Q: What is the target?

A: It is a DUF3791 domain-containing protein from Bacteroidales.

Q: Here is the target's sequence: MLPYLVELTREERILGFVATSIETLSRRLNRPYIEVYAAMKESGALQYMVDCYEPLHTQSREYVDDSILEFIHNRNISI

And here is the starting minibinder, 85 residues long: ESLKEIMLKYSRKLRKAERDDPSQVDSIRAQLRAEFSEQLSDAAADAFADVFLDLFLGNPDPDDEDTVIEAAEDFIDFAFEVLKQ

Predicted starting complex, target first:
């Protein structure tokens, strides 16, 4: 049985979604990946992305990145 | 070989490649993904490798290797909590 013939679980899709989002935010903000990751963790944005995966993952990348950044800034974390 | 041991091995390879031959970074990325895929699904291996590589290559201080490994282990803990769902 080949891995490609099995549908990805929700959890596997979430991991990819999180990994991509850290990368795109880091590039957008021109900030080190580790600083962006730390901000997402400290603010609770990682858990927010897990909890809201269904409505978020269908949106454009720009919408998603805007939403994550707004979430972080509403919690007074500067990045 | 544990995921932590794989990360330590590849941090050394990446540091050497960045110093001596940066053109090899893409090849090292492919090797790391293959190593993680031996223990994880392809999707999880992609995510783990991408995060680790971006943490390591995105860190401006080459002497801060322990901080990168600690952050990568922290992401792995988060990822396993998600996968348990």
């Amino acid at each position: 049985m080949l891995p490609y013939l099995v549908e990805l679980t929700r959890e596997e899709r979430i991991l990819g979604f999180v990994a991509t989002s850290i990368e795109t935010l880091s590039r957008r903000l021109n900030r080190p990946y580790i600083e962006v990751y730390a901000a997402m963790k400290e603010s609770g944005a990682l858990q927010y992305m897990v909890d809201c995966y269904e409505p978020l993952h269908t949106q454009s990348r720009e919408y998603v990145d805007d939403s994550i950044l707004e979430f972080i800034h509403n919690r007074n974390i500067s990045i | 070989e544990s995921l932590k041991e794989i990360m330590l091995k590849y941090s050394r390879k990446l540091r050497k490649a960045e110093r001596d031959d940066p053109s090899q970074v893409d090849s090292i990325r492919a090797q790391l993904r293959a190593e993680f895929s031996e223990q994880l699904s392809d999707a999880a291996a992609d995510a783990f490798a991408d995060v680790f590589l971006d943490l390591f290559l995105g860190n401006p201080d080459p002497d801060d290797e322990d901080t990168v490994i600690e952050a990568a282990e922290d992401f792995i803990d988060f990822a396993f909590e998600v996968l348990k769902q």

Where do they meet, and how are mutations judged?

A: The binder's third and fourth helices cover a mostly helical site, where target Leu15, Val18, Tyr33, Ile34 and Tyr37 offer nonpolar surface alongside charged residues. Every structure and effect here comes from a prediction model's assessment of the interface, with nothing measured in a lab. Each step mutates the baseline, meaning the best binder so far.

Q: What happens with Ala47 to Pro, Asp54 to Glu and Leu83 to Trp?

A: Ala47 grazes target Leu15, Asp54 lies against target Tyr33 near Glu23, and Leu83 touches target Glu11 and Leu15. Predicted binding is far weaker, with no reliable placement of the binder. Proline may disrupt the third helix, though the effects cannot be separated.

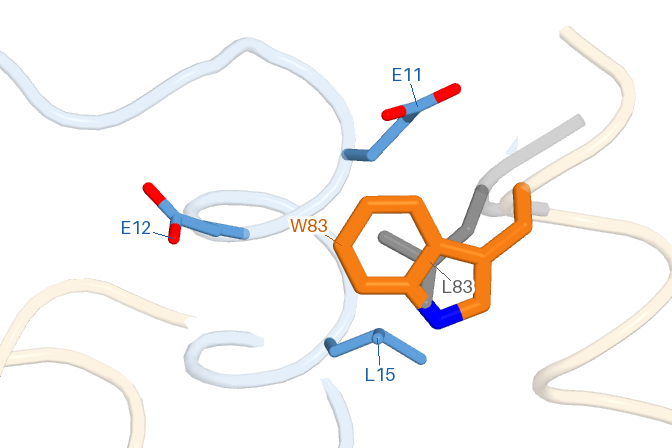
Leu83 to Trp beside target Glu11, Glu12 and Leu15, with the old side chain gray, the new one orange and target residues blue. Only one of the repeated predictions is pictured each time, with dashes for its possible hydrogen bonds; the discussion ignores those that don't recur across predictions.

Q: How about Leu55 to Ala, Asp74 to Lys and Phe78 to Trp?

A: Leu55 touches target Tyr33 and Ile34, Asp74 forms a salt bridge with target Lys41, and Phe78 nestles against target Val18, Leu46 and Val50. This variant is predicted to bind far worse, and its position is uncertain. Lost nonpolar contact, charge repulsion and crowding could each contribute.

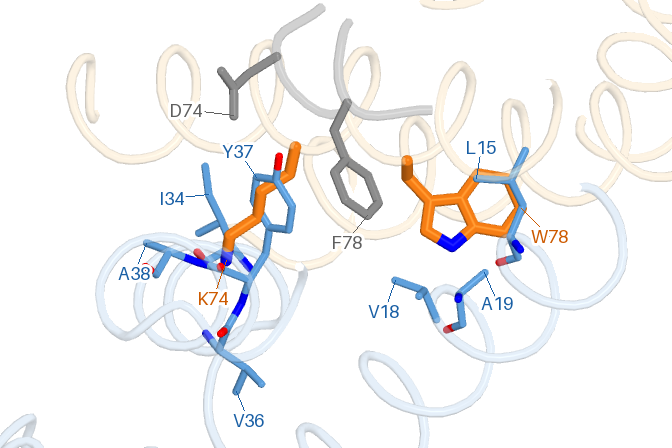
Phe78 to Trp and Asp74 to Lys, overlaid on the baseline pose near target Val18, Ile34 and Tyr37.

Q: And Ala43 to Leu, Leu55 to Ile and Asp74 to Glu?

A: Ala43 rests on target Glu12, Leu55 on target Tyr33 and Ile34, and Asp74 on target Lys41. The set is predicted to diminish binding greatly, leaving no dependable complex. Charges are preserved, so side-chain size or shape is the likelier problem.

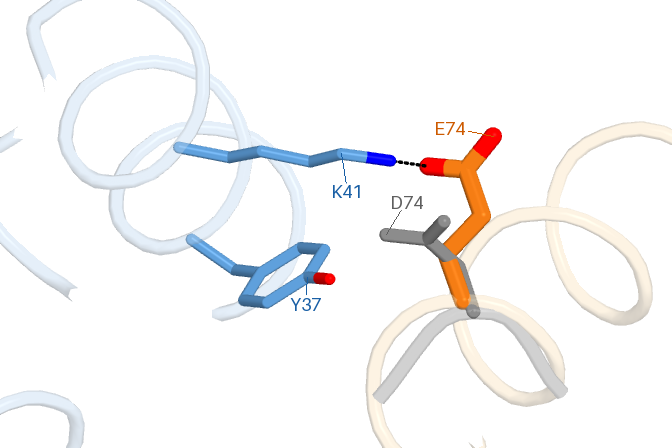
Asp74 to Glu beside target Tyr37 and Lys41.

Q: What about Ser41 to Ala with Asp54 to Glu?

A: Loop residue Ser41 hydrogen-bonds to target Glu12, while Asp54 sits by target Tyr33 and Glu23. Predicted binding is much weaker, without a clear docking position. Alanine cannot make that bond, and glutamate may bring like charges closer.

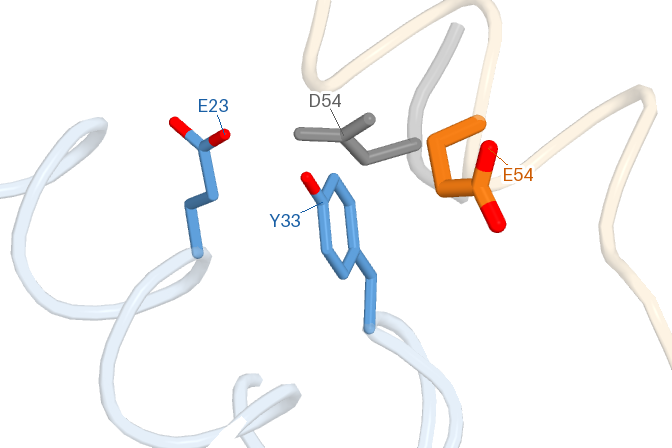
Asp54 to Glu beside target Glu23 and Tyr33.

Q: What do Asp74 to Val and Phe75 to Lys do?

A: In the fourth helix, Asp74 pairs with target Lys41, and Phe75 meets target Tyr37 through packing and a backbone hydrogen bond. The design is predicted to bind far worse and cannot be placed reliably. Losing a salt bridge and an aromatic ring together is plausibly costly.

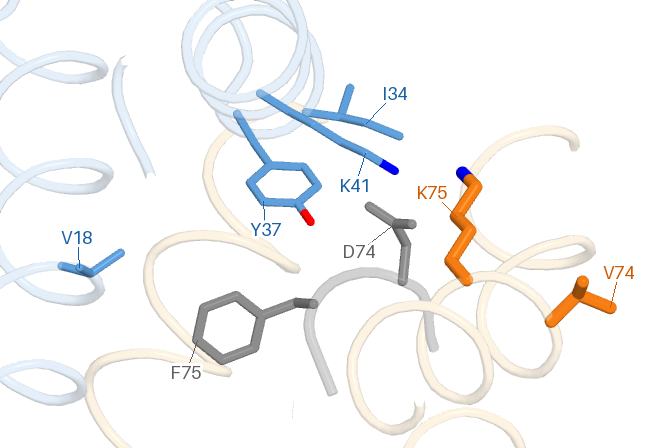
Phe75 to Lys and Asp74 to Val, overlaid on the baseline pose near target Tyr37 and Lys41.

Q: And Asp42 to Pro, Thr67 to Glu and Gln85 to Arg?

A: Asp42 has no lasting target contact, Thr67 brushes target Ile34, and Gln85 touches target Glu11. Predicted binding is weaker. Pro42 reaches target Tyr4 and the other two keep their contacts, but binder Val82 loses target Ile14, perhaps reflecting a shifted fit.

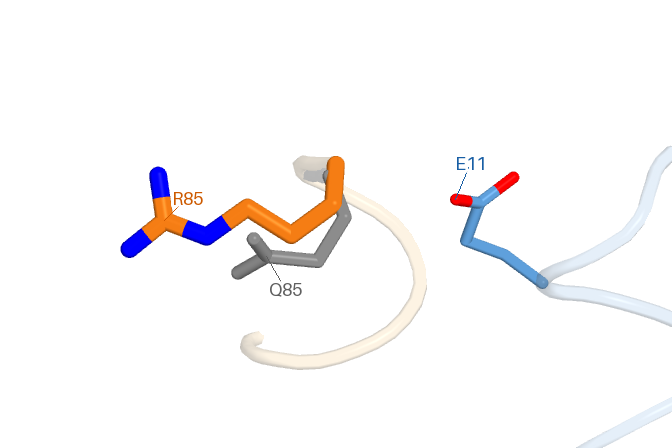
Gln85 to Arg beside target Glu11.

Q: What about Ala43 to Leu with Leu55 to Ile?

A: Ala43 contacts target Glu12, and Leu55 contacts target Tyr33 and Ile34. The pair is predicted to diminish binding sharply, with no trustworthy arrangement. The earlier loss therefore does not require Asp74 to Glu, though this step cannot apportion blame within the pair.

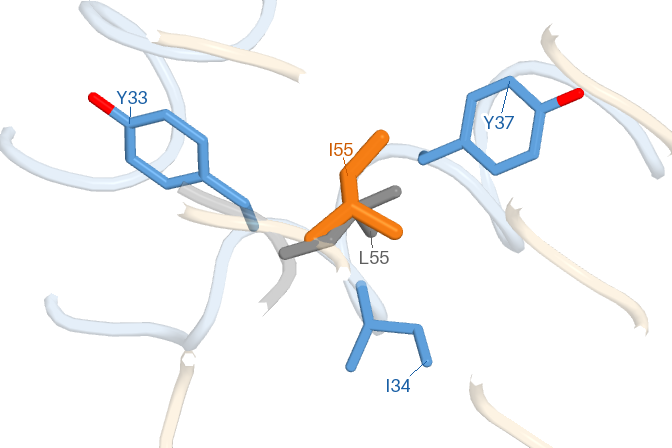
Leu55 to Ile beside target Tyr33, Ile34 and Tyr37.

Q: How do Ala79 to Pro and Leu83 to Phe fare?

A: Both original residues touch target Leu15, and Leu83 also meets target Glu11. Predicted binding is far weaker, and the contacts are unresolved. Proline probably distorts the fourth helix, and the ring may add crowding.

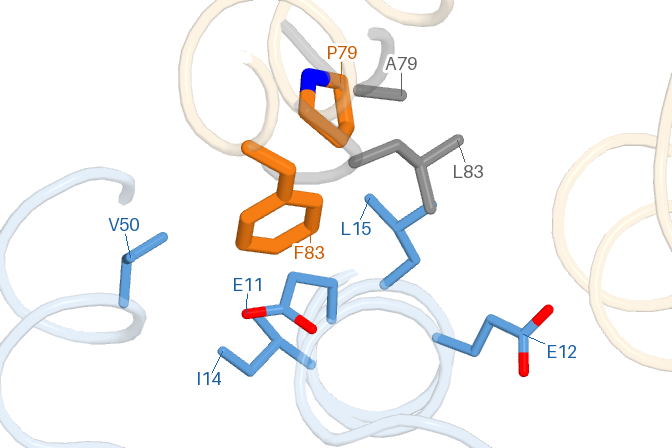
Leu83 to Phe and Ala79 to Pro, overlaid on the baseline pose near target Glu11, Ile14 and Leu15.

Q: And Leu55 to Phe with Asn59 to Ser?

A: Leu55 lies against target Tyr33 and Ile34, while loop residue Asn59 has no regular partner on the target. The pair is predicted to boost binding and enters the baseline. Phe55 keeps both contacts and adds target Tyr37, to which binder Asp74 gains a backbone hydrogen bond. The ring likely fills this aromatic patch better, although Ser59, still without steady contact, may contribute.

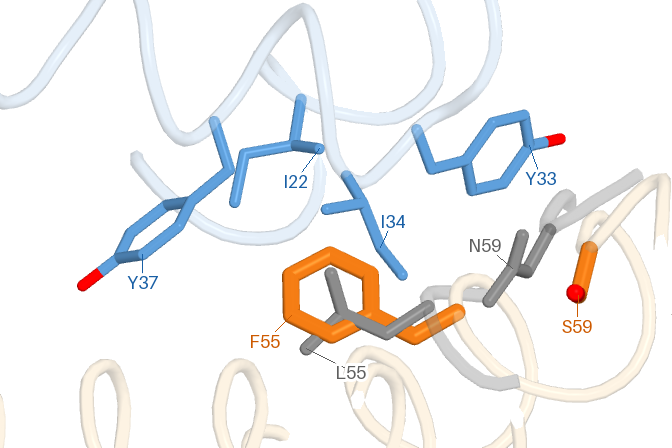
Leu55 to Phe and Asn59 to Ser with target Ile22, Tyr33, Ile34 and Tyr37.

Q: What about Ala47 to Ile and Pro62 to Gln?

A: Ala47 now rests on target Leu15, and loop residue Pro62 makes no consistent contact. Predicted binding is stronger, so both mutations carry forward. Ile47 covers target Leu15 and Gly16, while binder Gln62 gains no partner. Glycine's lack of a side chain plausibly leaves room for isoleucine, but neither mutation is tested alone.

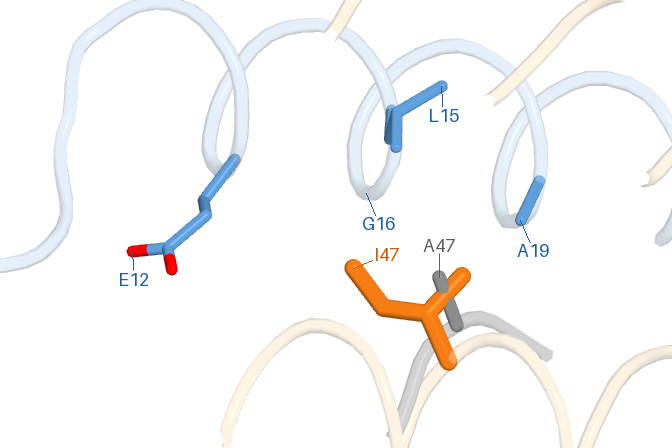
Ala47 to Ile beside target Leu15, Gly16 and Ala19.

Q: What happens with Phe55 to Ile and Phe75 to His?

A: Both rings touch target Tyr37, and Phe55 also meets target Tyr33 and Ile34. This variant is predicted to bind far worse, with no settled placement. Removing one ring and making the other polar may strip away too much hydrophobic contact.

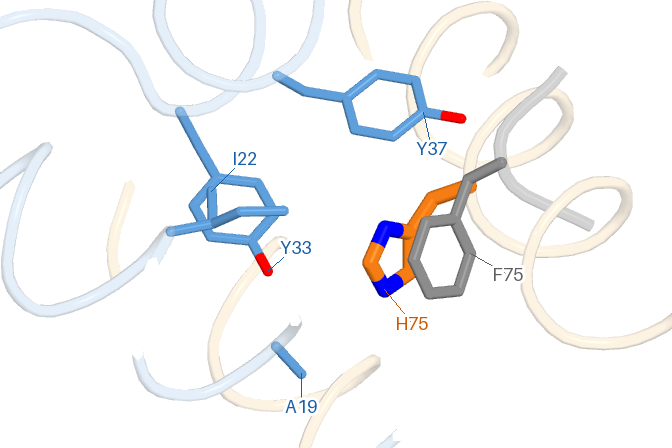
Phe75 to His beside target Ile22, Tyr33 and Tyr37.

Q: And Glu18 to Val, Asp42 to Glu and Asp63 to Tyr?

A: Glu18 and Asp42 lack stable target contacts, and loop residue Asp63 skims target Ile34. The design is predicted to bind better and becomes the baseline. Tyr63 lies against target Ile34 and Glu35, hydrogen-bonding to the latter. Binder Gly58 gains a backbone-to-backbone hydrogen bond with target Tyr33, Ser59 reaches target Ile34, and binder Asp54 is no longer close to target Glu23. Tyrosine anchoring the loop is a reasonable inference, since binder Val18 and Glu42 gain no contacts.

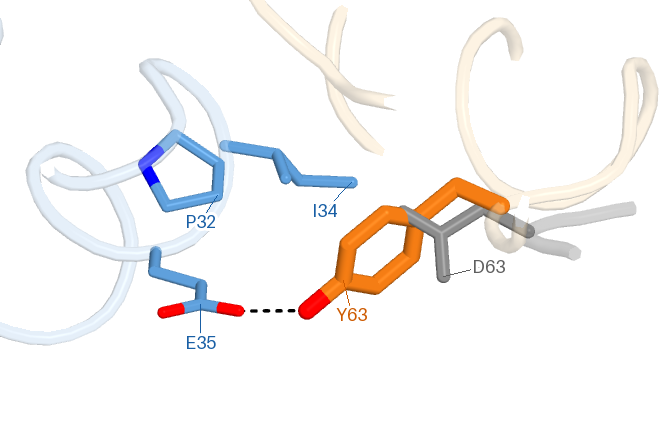
Asp63 to Tyr beside target Pro32, Ile34 and Glu35.

Q: How about Gln24 to Leu, Ala71 to Thr and Val82 to Leu?

A: Gln24 has no persistent contact, Ala71 touches target Ile34, and Val82 touches target Glu11 and Ile14. Predicted binding is weaker. Thr71 adds target Tyr37, and Leu82 adds target Leu15 and Val50, so extra contact need not mean a better fit. Binder Asp54 again nears target Glu23, possibly adding repulsion.

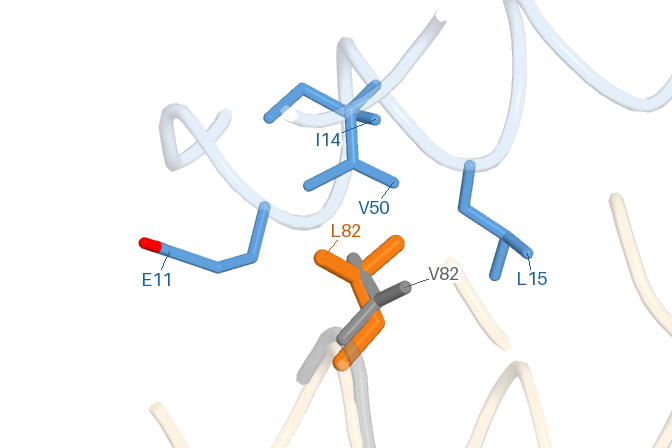
Val82 to Leu beside target Glu11, Ile14, Leu15 and Val50.

Q: What do Arg29 to Ala, Ala44 to Gly and Ile47 to Leu do?

A: Arg29 grazes target Met1, Ala44 grazes target Glu12, and Ile47 covers target Leu15 and Gly16. Together the mutations are predicted to diminish binding greatly. Ala29 loses its contact, Leu47 keeps only target Leu15, and packing shifts at binder Ser59, Phe78 and Val82. Leucine may fit less well, and glycine may loosen the third helix.

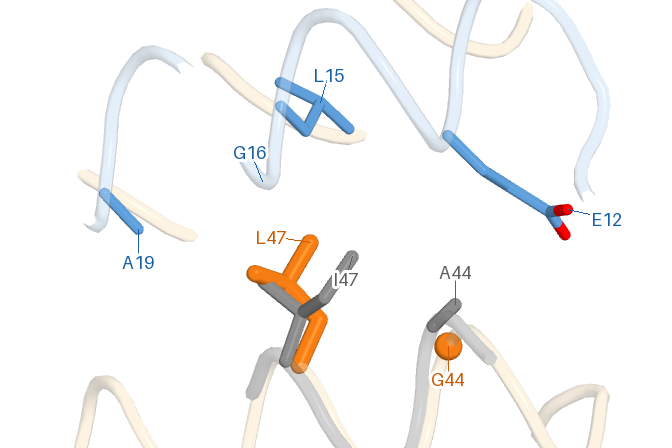
Ile47 to Leu and Ala44 to Gly beside target Glu12, Leu15 and Gly16.

Q: And Phe55 to Ile with Ala71 to Thr?

A: Phe55 spans target Tyr33, Ile34 and Tyr37, and Ala71 meets target Ile34. Predicted binding is about unchanged, and the baseline stays. Ile55 loses target Tyr37 and binder residues 58 to 60 lose contacts, but Thr71 picks up that tyrosine, perhaps compensating. Since isoleucine is tolerated here, suspicion for the earlier losses shifts toward its companions, Leu43 and His75, though the baselines differ.

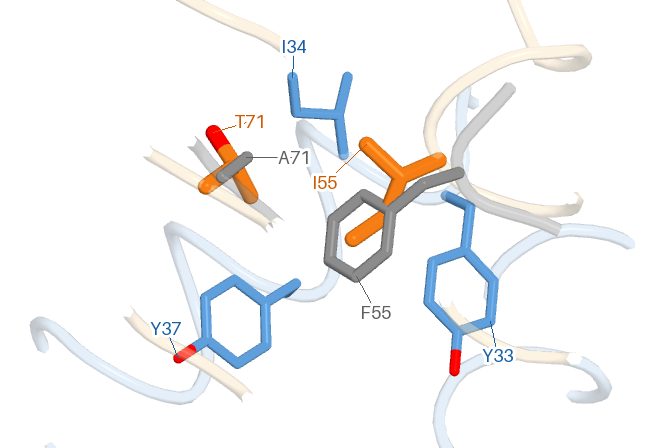
Phe55 to Ile and Ala71 to Thr beside target Tyr33, Ile34 and Tyr37.

Q: What about Phe55 to Ile, Ala71 to Thr and Val82 to Leu?

A: Phe55 and Ala71 share the patch around target Ile34, while Val82 meets target Glu11 and Ile14. This combination is predicted to bind worse. Leu82 adds target Leu15 and Val50, but Ile55 keeps only target Tyr33, and binder Phe75 loses target Ile22. Only Leu82 differs from the previous step, suggesting that its bulk disturbs packing elsewhere.

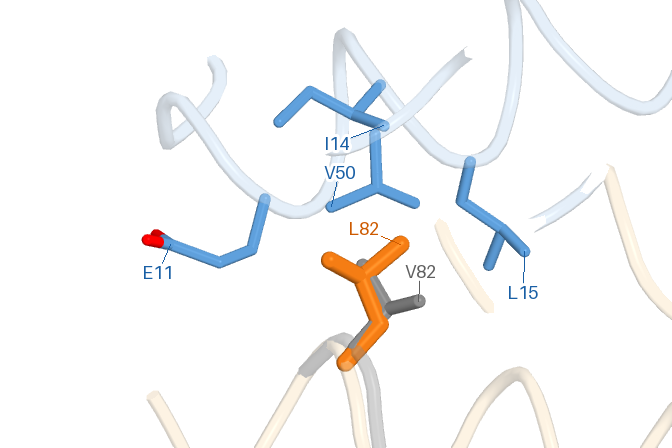
Val82 to Leu with target Glu11, Ile14, Leu15 and Val50.

Q: Which design is best overall?

A: It carries Val18, Glu42, Ile47, Phe55, Ser59, Gln62 and Tyr63, has a confidently modelled interface, and is predicted to bind far better than the start.

Its sequence is: ESLKEIMLKYSRKLRKAVRDDPSQVDSIRAQLRAEFSEQLSEAAADIFADVFLDFFLGSPDQYDEDTVIEAAEDFIDFAFEVLKQ

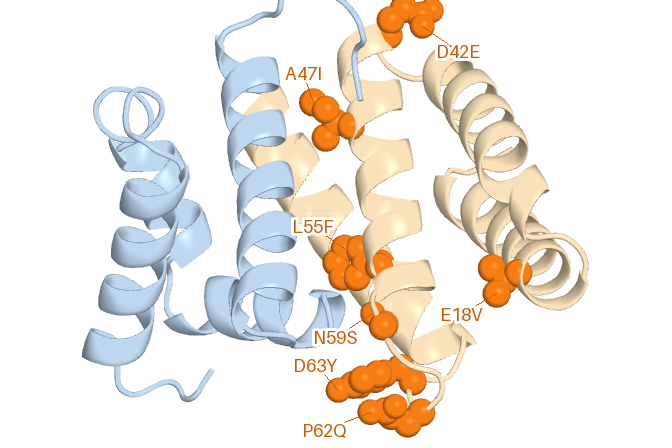
The final complex, with the target pale blue, the binder pale orange and side chains that differ from the start as orange spheres.

Q: So what does this target want from a binder?

A: The predictions favor well-fitted hydrophobic side chains: Ile47 over target Leu15 and Gly16, Phe55 and Phe75 around target Tyr37, and Phe78 against target Val18, Leu46 and Val50. Around these, they favor Tyr63 on target Ile34 and Glu35, Ser41 hydrogen-bonding to target Glu12, and acidic Asp74 paired with target Lys41.

They disfavor mid-helix prolines, polar replacements for Phe75, and extra bulk at binder position 82 and possibly 43. Crowding target Glu23 with negative charge may also hurt. Because the mutations come in groups, most of these single-position preferences remain inferences.